Student: I'd like to start with the surface this binder covers, a patch made of both helix and strand. The target is a ParE-like toxin domain-containing protein from Microgenomates group, and the binder is a 91-residue minibinder.
Target sequence: MEIEISSHFLRRVKKLTPSEQRNLSEKIEVFRKDPYDSQLKTHALRGRLRGLFAFSLNYSKRVIFTYIGKNKALLLDLGSHEEVYV
Starting binder: MSLKEKALELARKILKEIAEEYGLDVELEPASILQEDEDSIILNYSIKPKGKPDASAVGIVFYIKRKNGKYYIEVEIYKNGKKEKREYIMQ

Here is the predicted structure of the unmutated complex.
Amino acid sequence: MEIEISSHFLRRVKKLTPSEQRNLSEKIEVFRKDPYDSQLKTHALRGRLRGLFAFSLNYSKRVIFTYIGKNKALLLDLGSHEEVYV
Amino acid sequence: MSLKEKALELARKILKEIAEEYGLDVELEPASILQEDEDSIILNYSIKPKGKPDASAVGIVFYIKRKNGKYYIEVEIYKNGKKEKREYIMQ
């Protein structure tokens, strides 16, 4: 899986602790190898984020992304929990 | 009109222009709101080519700021491994 990164995602990354940045780098490499790796818990989002996907960074944060191109994902946001509007 | 309502209106105008240029099916894809503050909002659209439901989406991210009665809009378009940037100032 190839990865593109939005300007918003980069700004969110800069606010992470060094420990969280290292964990993010590790999870991104797992995602590059296999987006469906069980540790990522990759899933579709609902509500106001319908049409987007997430994988877990840690117990409190998730990476929000969308699929673009054949084998490419766009990383859009780092969020604390999925919000669902109905 | 609220920031959200105006931003969605402006984003749809620009999105129609982009969709016509690239043959995208804008009528099927609602906005995703990534962030909203008092005077700024970030919107994402993941839009597929017309008549190709199995094709990969084009990612389009709107960064919209309201200042002094004007809307400053930066658009990032992610298509076929390429990133494009467009800027608008609108009322």
What does the binder meet there?

Tutor: A mixed surface. The target's Ser7 and His8 offer polar contacts at the start of a helix, while Ile68, Leu74 and Leu76 form an apolar stretch on its strands, with Leu52 on a nearby loop. Arg11, Arg12 and Lys72 add positive charge. In the starting model, binder residues Ser32, Leu34, Gln35, Ile42, Asn44, Ser46, Tyr63, Glu76 and Tyr78, all on strands, make most of the contacts, with Ser56 adding one from a loop. Keep in mind that every structure and every binding effect we discuss is a computer prediction; nothing here was measured in a laboratory.

Student: Trial 1 puts glycine in place of Asn80, in the loop after the binder's last strand. Before I put it on the order sheet, tell me: does it hurt predicted binding to the target?

Tutor: No, it's predicted to be essentially neutral, so the parent stays as it was. Neither Asn80 nor Gly80 holds a steady contact with the target, which fits the flat result. Elsewhere, Ser32 gains a hydrogen bond to the backbone of the target's Arg50, while Ser56 loses its packing against Gly69.

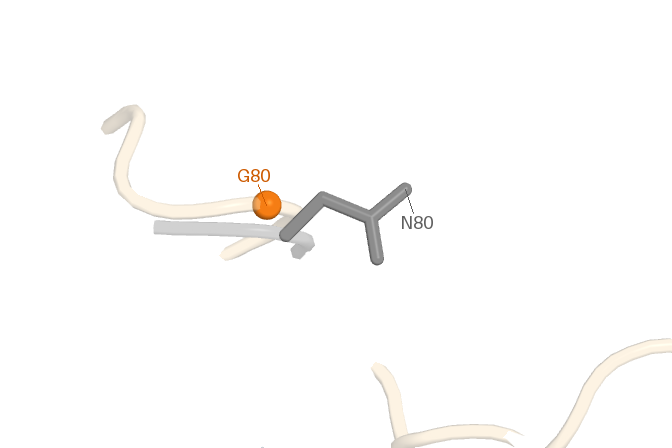
Glycine in place of Asn80, with the old side chain in gray and the new residue in orange; no target residue is close enough to be drawn. Each close-up shows one of several predicted models, with close polar atoms joined by dashes; a bond that most other predictions lack is treated as absent in the text.

Student: Trial 2 combines three mutations: glutamate in place of Lys4 on the first helix, valine in place of Ile42 on strand 2, and glycine in place of Asn80. Is predicted binding better after them, or not?

Tutor: Not. It's predicted to be worse, and the parent stands. In the parent, Ile42 packs against the target's His8, while Lys4 and Asn80 have no steady partner. The model of the variant is too uncertain to read its new contacts, so they can't explain the loss. Glycine alone was neutral in trial 1, but we can't say which of the other changes, or which combination, matters.

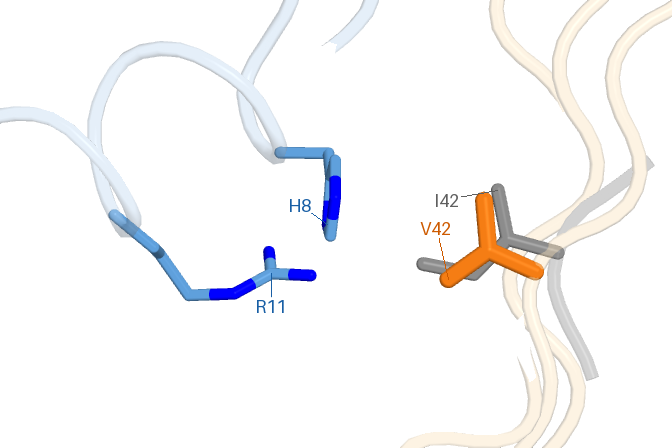
Valine in place of Ile42, with the target's His8 and Arg11 drawn.

Student: Trial 3 puts valine in place of Ile42 and methionine in place of Ala57, which sits in the loop between strands 2 and 3. Tag the variant by predicted binding: better, worse or tie?

Tutor: Tie, by prediction, so the parent is unchanged. Val42 reaches His8 only lightly, where Ile42 packed against it; the shorter side chain probably accounts for that. Met57, like Ala57 before it, makes only slight contact with the target's Tyr67, Ile68 and Gly69.

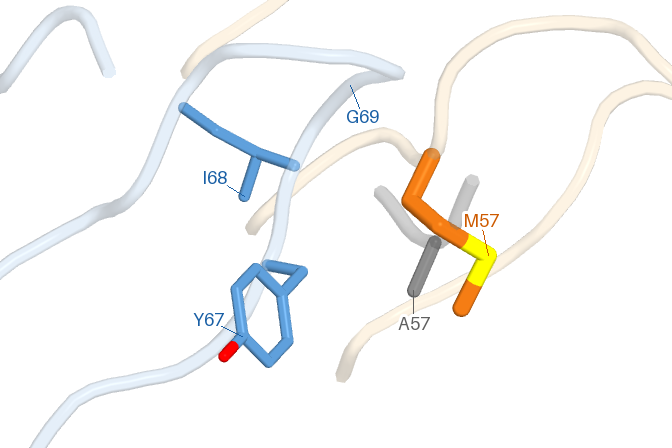
Methionine in place of Ala57, with the target's Tyr67, Ile68 and Gly69 drawn.

Student: Trial 4 has proline in place of Ala57 and tryptophan in place of Tyr63, on strand 3. Is this variant predicted to bind the target worse than the parent?

Tutor: Yes, it is predicted to be worse, and it isn't carried forward. Tyr63 packs on His8 and hydrogen-bonds to the backbone of Ser7 and His8. The variant's own contacts can't be read with confidence. Tryptophan's extra bulk may fit poorly there, but proline changed at the same time, so the blame can't be divided.

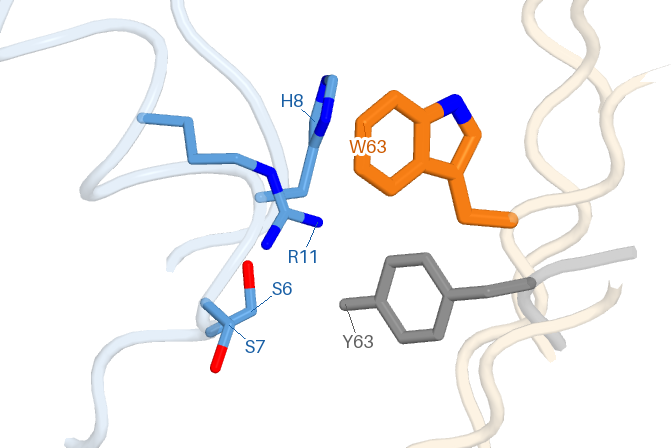
Tryptophan in place of Tyr63, with the target's Ser6, Ser7, His8 and Arg11 drawn.

Student: Trial 5 puts phenylalanine in place of Tyr63 and also in place of Tyr78, on strand 4. Could that boost the binder's predicted affinity for the target?

Tutor: No, predicted binding likely stays level, and the parent remains. Phe63 loses the hydrogen bonds to Ser7 and His8, as expected without tyrosine's hydroxyl, and only grazes His8 and Arg11. Phe78 still packs on Glu4 and Leu74, now with Ile5 and Ser6 instead of Ile68. Leu34 gains packing on Leu49 and Leu52, and Ser32 a bond to Arg50's backbone, while Ser46 loses its bond to Thr66 and Ser56 its packing on Gly69. The gains and losses may roughly cancel.

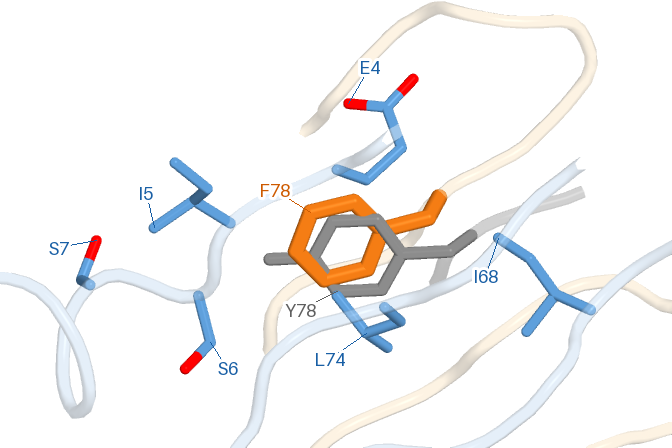
Phenylalanine in place of Tyr78, with the target's Glu4, Ile5, Ser6, Ser7, Ile68 and Leu74 drawn.

Student: Trial 6 changes two neighbours on strand 1: valine in place of Ile33 and phenylalanine in place of Leu34. Could they give the binder a tighter predicted hold on the target?

Tutor: No, the prediction is a looser hold, so the parent stays. Leu34 packs on the target's Leu76, and Ile33 lightly touches Arg48 and Leu49. The new arrangement isn't modelled reliably. Phenylalanine's larger ring may be hard to fit at position 34, though the change at 33 could also contribute.

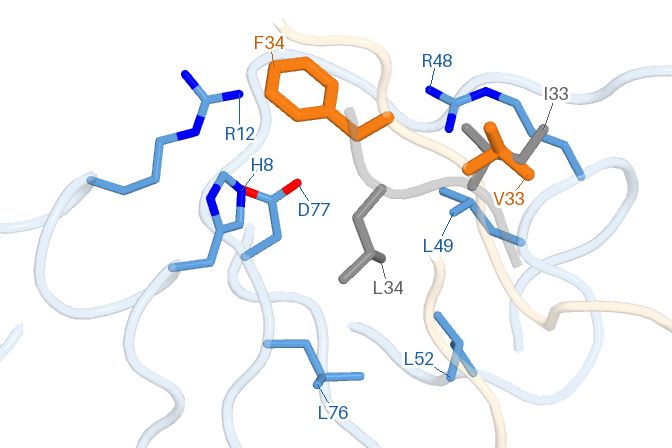
Phenylalanine in place of Leu34 and valine in place of Ile33, laid onto the earlier design's pose, with the target's His8, Arg12, Arg48, Leu49, Leu52, Leu76 and Asp77 drawn.

Student: Trial 7 puts lysine in place of Leu34 and arginine in place of Val58, on strand 3. Does that hurt predicted binding?

Tutor: Yes, predicted binding suffers, and neither mutation is kept. Leu34 packs on Leu76, an apolar partner that a charged lysine probably suits poorly. Val58 had no steady contact to lose. The variant's pose is uncertain, and arginine's share of the loss is unknown.

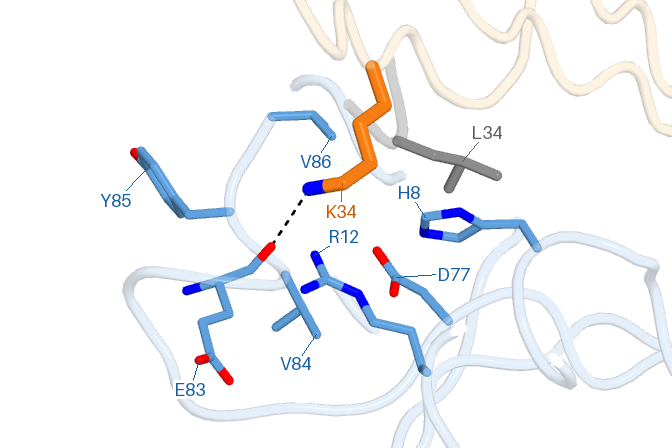
Lysine in place of Leu34, with the target's His8, Arg12, Asp77, Glu83, Val84, Tyr85 and Val86 drawn.

Student: Trial 8 puts isoleucine in place of Leu34 and glycine in place of Asn80. Is predicted binding better afterwards, or not?

Tutor: Better, yes, by prediction, and this design becomes the new parent. Ile34 keeps the packing on Leu76, adds Asp77, and its backbone hydrogen-bonds to Arg48. Ile33 pairs with Arg48 backbone to backbone, Ser32 bonds to Arg50's backbone, and Tyr78 to Ile5's. Gly80 still touches nothing steadily. Isoleucine keeps an apolar side chain beside Leu76, which may help, but the pair was tested together.

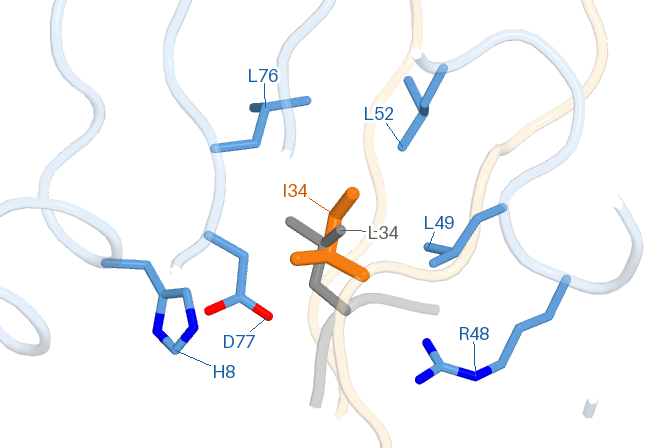
Isoleucine in place of Leu34, with the target's His8, Arg48, Leu49, Leu52, Leu76 and Asp77 drawn.

Student: Trial 9 starts from that parent, with glycine in place of Ile34 and asparagine in place of Gly81, in the loop after strand 4. How would you tag its predicted binding: better, worse or tie?

Tutor: Better, and by a large predicted margin, so it is the new parent. Gly34 keeps only a slight contact with Asp77, but the whole binder shifts on the target. Ala31 now packs on Leu52, and Glu36 packs on and hydrogen-bonds to His8. Asn81 hydrogen-bonds to Lys72. In exchange, Ser32 loses Arg50 and Leu52, and Ile33 loses its pairing with Arg48. Glycine's small size may permit the shift, but the two mutations can't be separated.

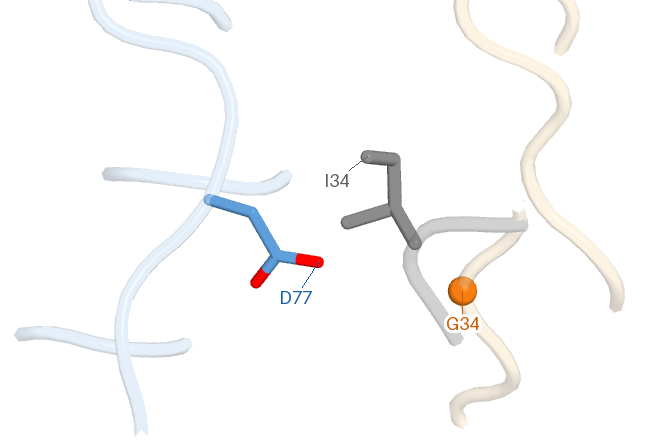
Glycine in place of Ile34, with the old binder laid onto the new pose and the target's Asp77 drawn.

Student: Trial 10 puts phenylalanine in place of Ile42 and leucine in place of Asn81. Is it predicted to bind worse than the parent?

Tutor: Yes, it is predicted to be far worse, and the parent holds. Phe42 actually packs on more of the target: Ser7, His8 and Arg11. But Glu36 loses His8, and Tyr63 loses its bond to Ser7's backbone. Leu81 only brushes Glu2 and Lys72; its apolar side chain can't replace asparagine's hydrogen bond, which may be part of the loss. Gains by Ile33, Asn44 and Glu76 don't rescue the prediction.

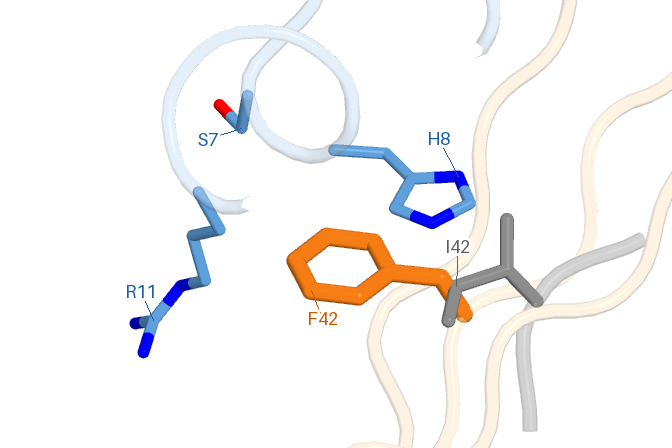
Phenylalanine in place of Ile42, with the target's Ser7, His8 and Arg11 drawn.

Student: Trial 11 is a single mutation, methionine in place of Ala57. Could it boost predicted binding?

Tutor: No, it likely reduces binding, and the predicted drop is large. The parent is kept. Position 57 still pairs with Tyr67 through the backbone, so the damage shows elsewhere: Glu36 loses its contacts with His8, and Tyr63 its bond to Ser7's backbone. Ile33 gains packing on Val86. The same methionine was part of a tie in trial 3, so its effect seems to depend on the surrounding design.

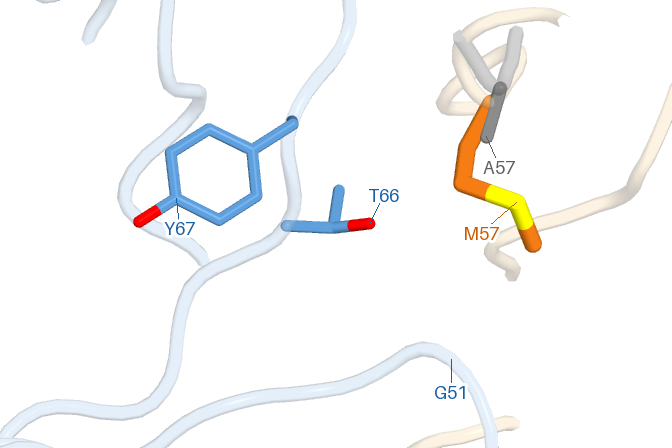
Methionine in place of Ala57, with the target's Gly51, Thr66 and Tyr67 drawn.

Student: Trial 12 stays in that loop, with alanine in place of Lys48 and proline in place of Ala57. Could this give a tighter predicted hold?

Tutor: No, a much looser hold is predicted, and the parent remains. Lys48 has no steady target contact, whereas Ala57 pairs with Tyr67 through its backbone. Proline restricts the backbone and its hydrogen bonding, so it may disturb that pairing. The model is too unsure to confirm this, and alanine's part isn't isolated.

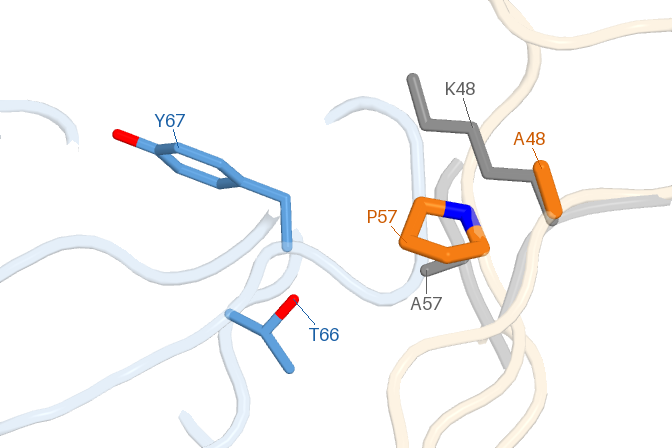
Proline in place of Ala57 and alanine in place of Lys48, with the target's Thr66 and Tyr67 drawn.

Student: Trial 13 puts leucine in place of Ile42 and serine in place of Gly59, on strand 3. Does it hurt predicted binding?

Tutor: Yes, predicted binding suffers badly, so neither is kept. Ile42 packs on His8, and Gly59 lightly touches Ile68 and Leu74. No trustworthy contacts emerge for the replacements, so the cause, and each mutation's share, stay open.

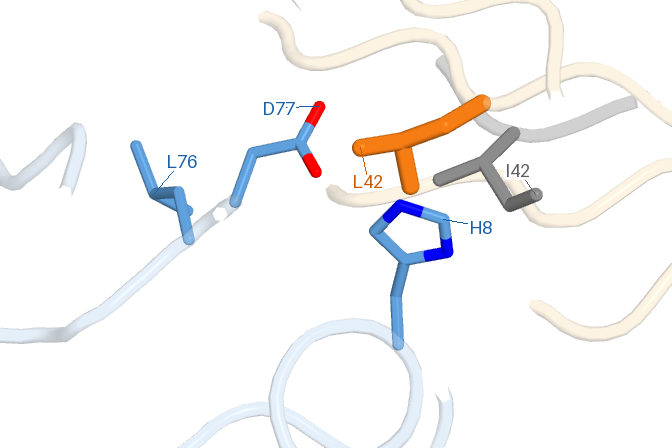
Leucine in place of Ile42, with the target's His8, Leu76 and Asp77 drawn.

Student: Trial 14 puts valine in place of Ile42 and asparagine in place of Gly80. Is predicted binding better, or not?

Tutor: Not. It's predicted to be worse, and the parent stands. Val42 still packs on His8. Asn80 keeps Gly80's backbone pairing with Ile68 and even adds packing on Gly69 and a backbone hydrogen bond to Lys72. However, neighbouring Asn81 loses its own bond to Lys72, which may outweigh those gains.

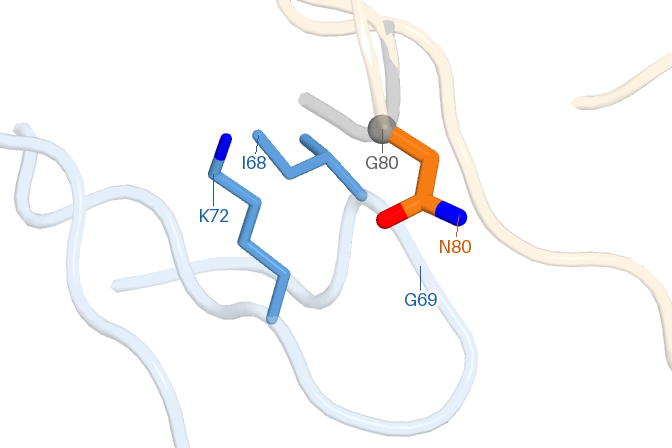
Asparagine in place of Gly80, with the target's Ile68, Gly69 and Lys72 drawn.

Student: Trial 15 combines valine in place of Ile42, methionine in place of Ala57 and valine in place of Tyr63. Better, worse or tie in predicted binding?

Tutor: Better, by prediction, and all three mutations enter the new parent. Val42 packs on His8. Val63 gives up tyrosine's contacts with Ser7 and His8 and only grazes Arg11, but Glu76 now bonds to Ser7's backbone and Val61 packs on Ser6. Met57 loses the pairing with Tyr67. Methionine alone was costly in trial 11; here, two smaller side chains may help accommodate it, though only the trio was tested.

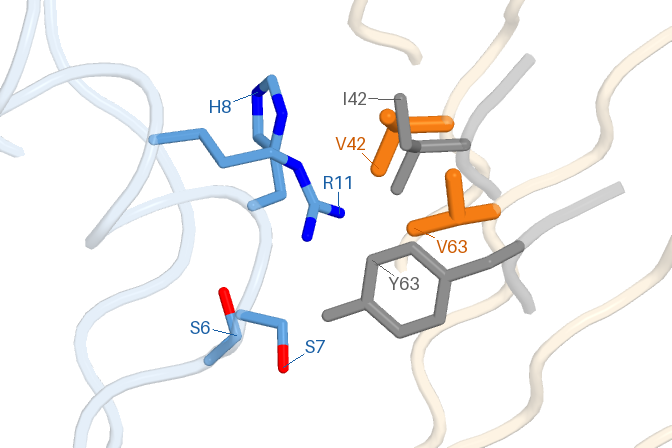
Valine in place of Tyr63 and valine in place of Ile42, with the target's Ser6, Ser7, His8 and Arg11 drawn.

Student: Trial 16 puts glutamate in place of Lys4 on its own. Is it predicted to be worse than the parent?

Tutor: No, it is predicted to be better, and Glu4 joins the new parent. Lys4 merely brushed Val86, whereas Glu4 hydrogen-bonds to the target's Tyr85, a polar match that probably contributes. Ile33 also packs on Tyr85 and pairs with its backbone, and Tyr78 packs on Ser6, though Val61 lets go of Ser6. This mutation was in trial 2's losing group, but in a different pose and different company.

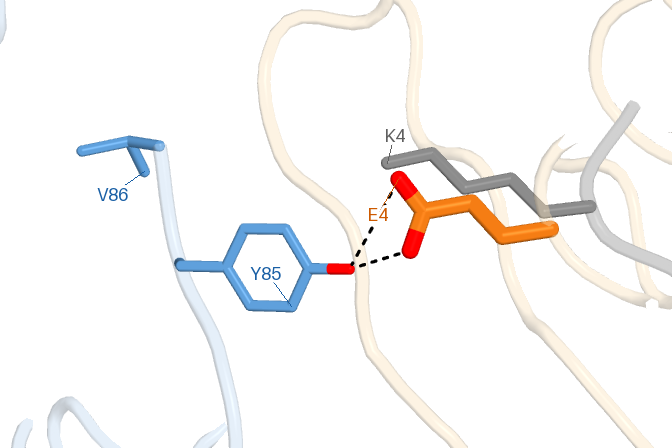
Glutamate in place of Lys4, with the target's Tyr85 and Val86 drawn.

Student: Trial 17 brings asparagine in place of Ser32, on strand 1, tryptophan in place of Val63 and lysine in place of Gly80. Could they boost predicted binding?

Tutor: No, they likely reduce it, with a large predicted loss, and the parent stays. Asn32 trades light contacts around Val84 to Val86 for equally light ones with Leu49, Leu52 and Asp77. Trp63 packs on Arg11. Lys80 keeps the pairing with Ile68 but sits close to Lys72, where like charges may repel. Ile33 loses its pairing with Tyr85, and Asn81 its bond to Lys72. No single mutation can be blamed.

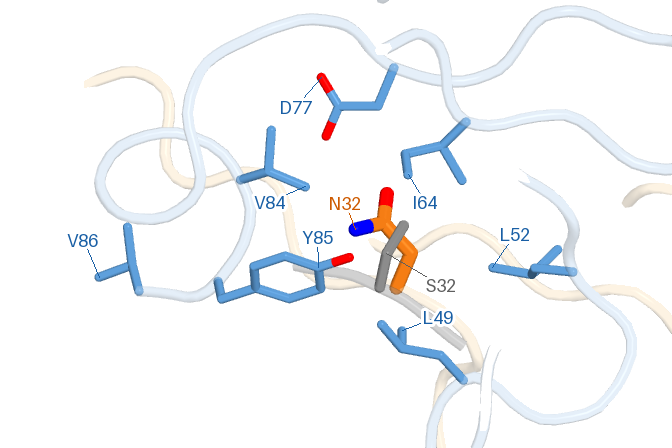
Asparagine in place of Ser32, with the target's Leu49, Leu52, Ile64, Asp77, Val84, Tyr85 and Val86 drawn.

Student: Trial 18 puts leucine in place of Val63 and aspartate in place of Asn81. Could that give a tighter predicted hold?

Tutor: No, the predicted hold stays similar, and the parent is unchanged. Asp81 forms a salt bridge with Lys72 but also lies near the target's Glu2, so attraction and repulsion may offset each other. Leu63 touches Arg11 only lightly, and Ser32 gains packing on Val86.

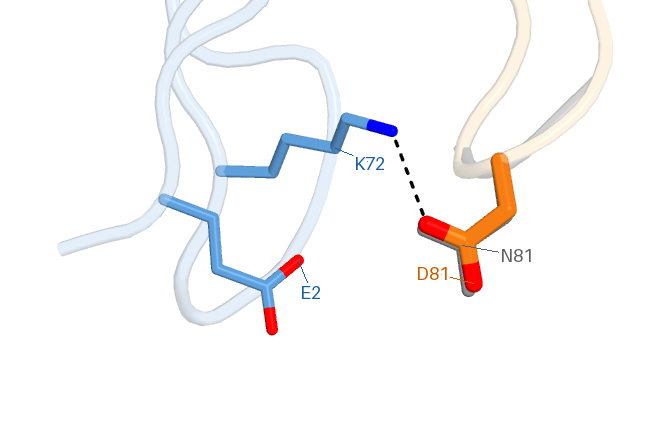
Aspartate in place of Asn81, with the target's Glu2 and Lys72 drawn.

Student: Trial 19 puts valine in place of Glu74, on strand 4. Does it hurt predicted binding?

Tutor: No, it's predicted to be essentially neutral, so Glu74 stays in the parent. Valine loses the hydrogen bond to Ser7 and finds no steady replacement. Glu76 also bonds to Ser7 in the parent, which may be why the loss costs so little.

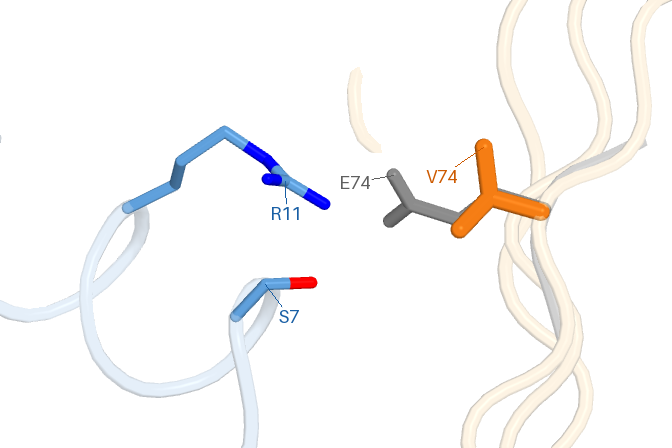
Valine in place of Glu74, with the target's Ser7 and Arg11 drawn.

Student: Which design finishes as the best?

Tutor: The one from trial 16, predicted to bind far better than the start. It carries Glu4, Gly34, Val42, Met57, Val63, Gly80 and Asn81.
Final binder: MSLEEKALELARKILKEIAEEYGLDVELEPASIGQEDEDSIVLNYSIKPKGKPDASMVGIVFVIKRKNGKYYIEVEIYKGNKKEKREYIMQ

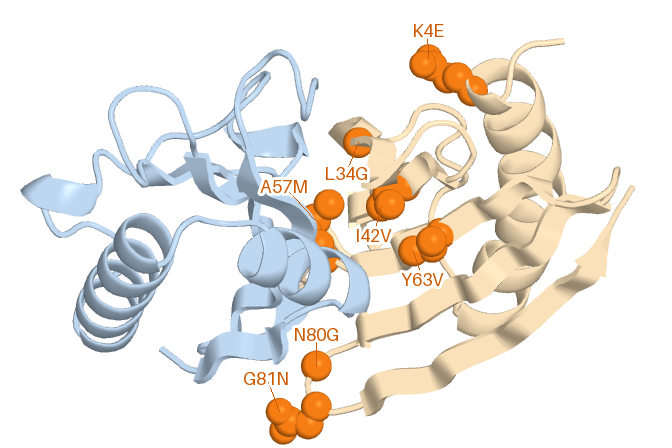
The whole final complex, with the target in pale blue, the binder in pale orange, and the side chains that differ from the start as orange spheres.

Student: So what does this target want from a binder?

Tutor: The predictions favor acidic or polar side chains where the target is polar or basic. In the final model, binder Glu36 reaches His8 and Arg11, Glu29 pairs with Arg46, Glu76 holds Ser7, and Glu4 meets Tyr85. Only Glu4 was tested by mutation, and it helped on its own in the later pose. At position 81, asparagine bonds to Lys72 and aspartate does about as well, whereas leucine was in a set that lost heavily.

The apolar contacts call for modest side chains. Ile33 packs on Tyr85, Ala31 on Leu52, and Tyr78 on Leu74. Valine at 42 works in the final combination, while the sets with leucine or phenylalanine there did much worse. Position 34 did well with isoleucine and then glycine, each alongside another mutation; phenylalanine and lysine appeared only in losing pairs. Position 63 accepts valine or leucine, but both sets with tryptophan lost.

In the loops, the predictions favor glycine at 80 once its backbone pairs with Ile68, and advise against proline at 57, which lost in both its pairs. Methionine at 57 is the caution: neutral in one pair, costly alone, and part of a winning trio. Judge a mutation in the design that will carry it, and check that the contacts around it survive.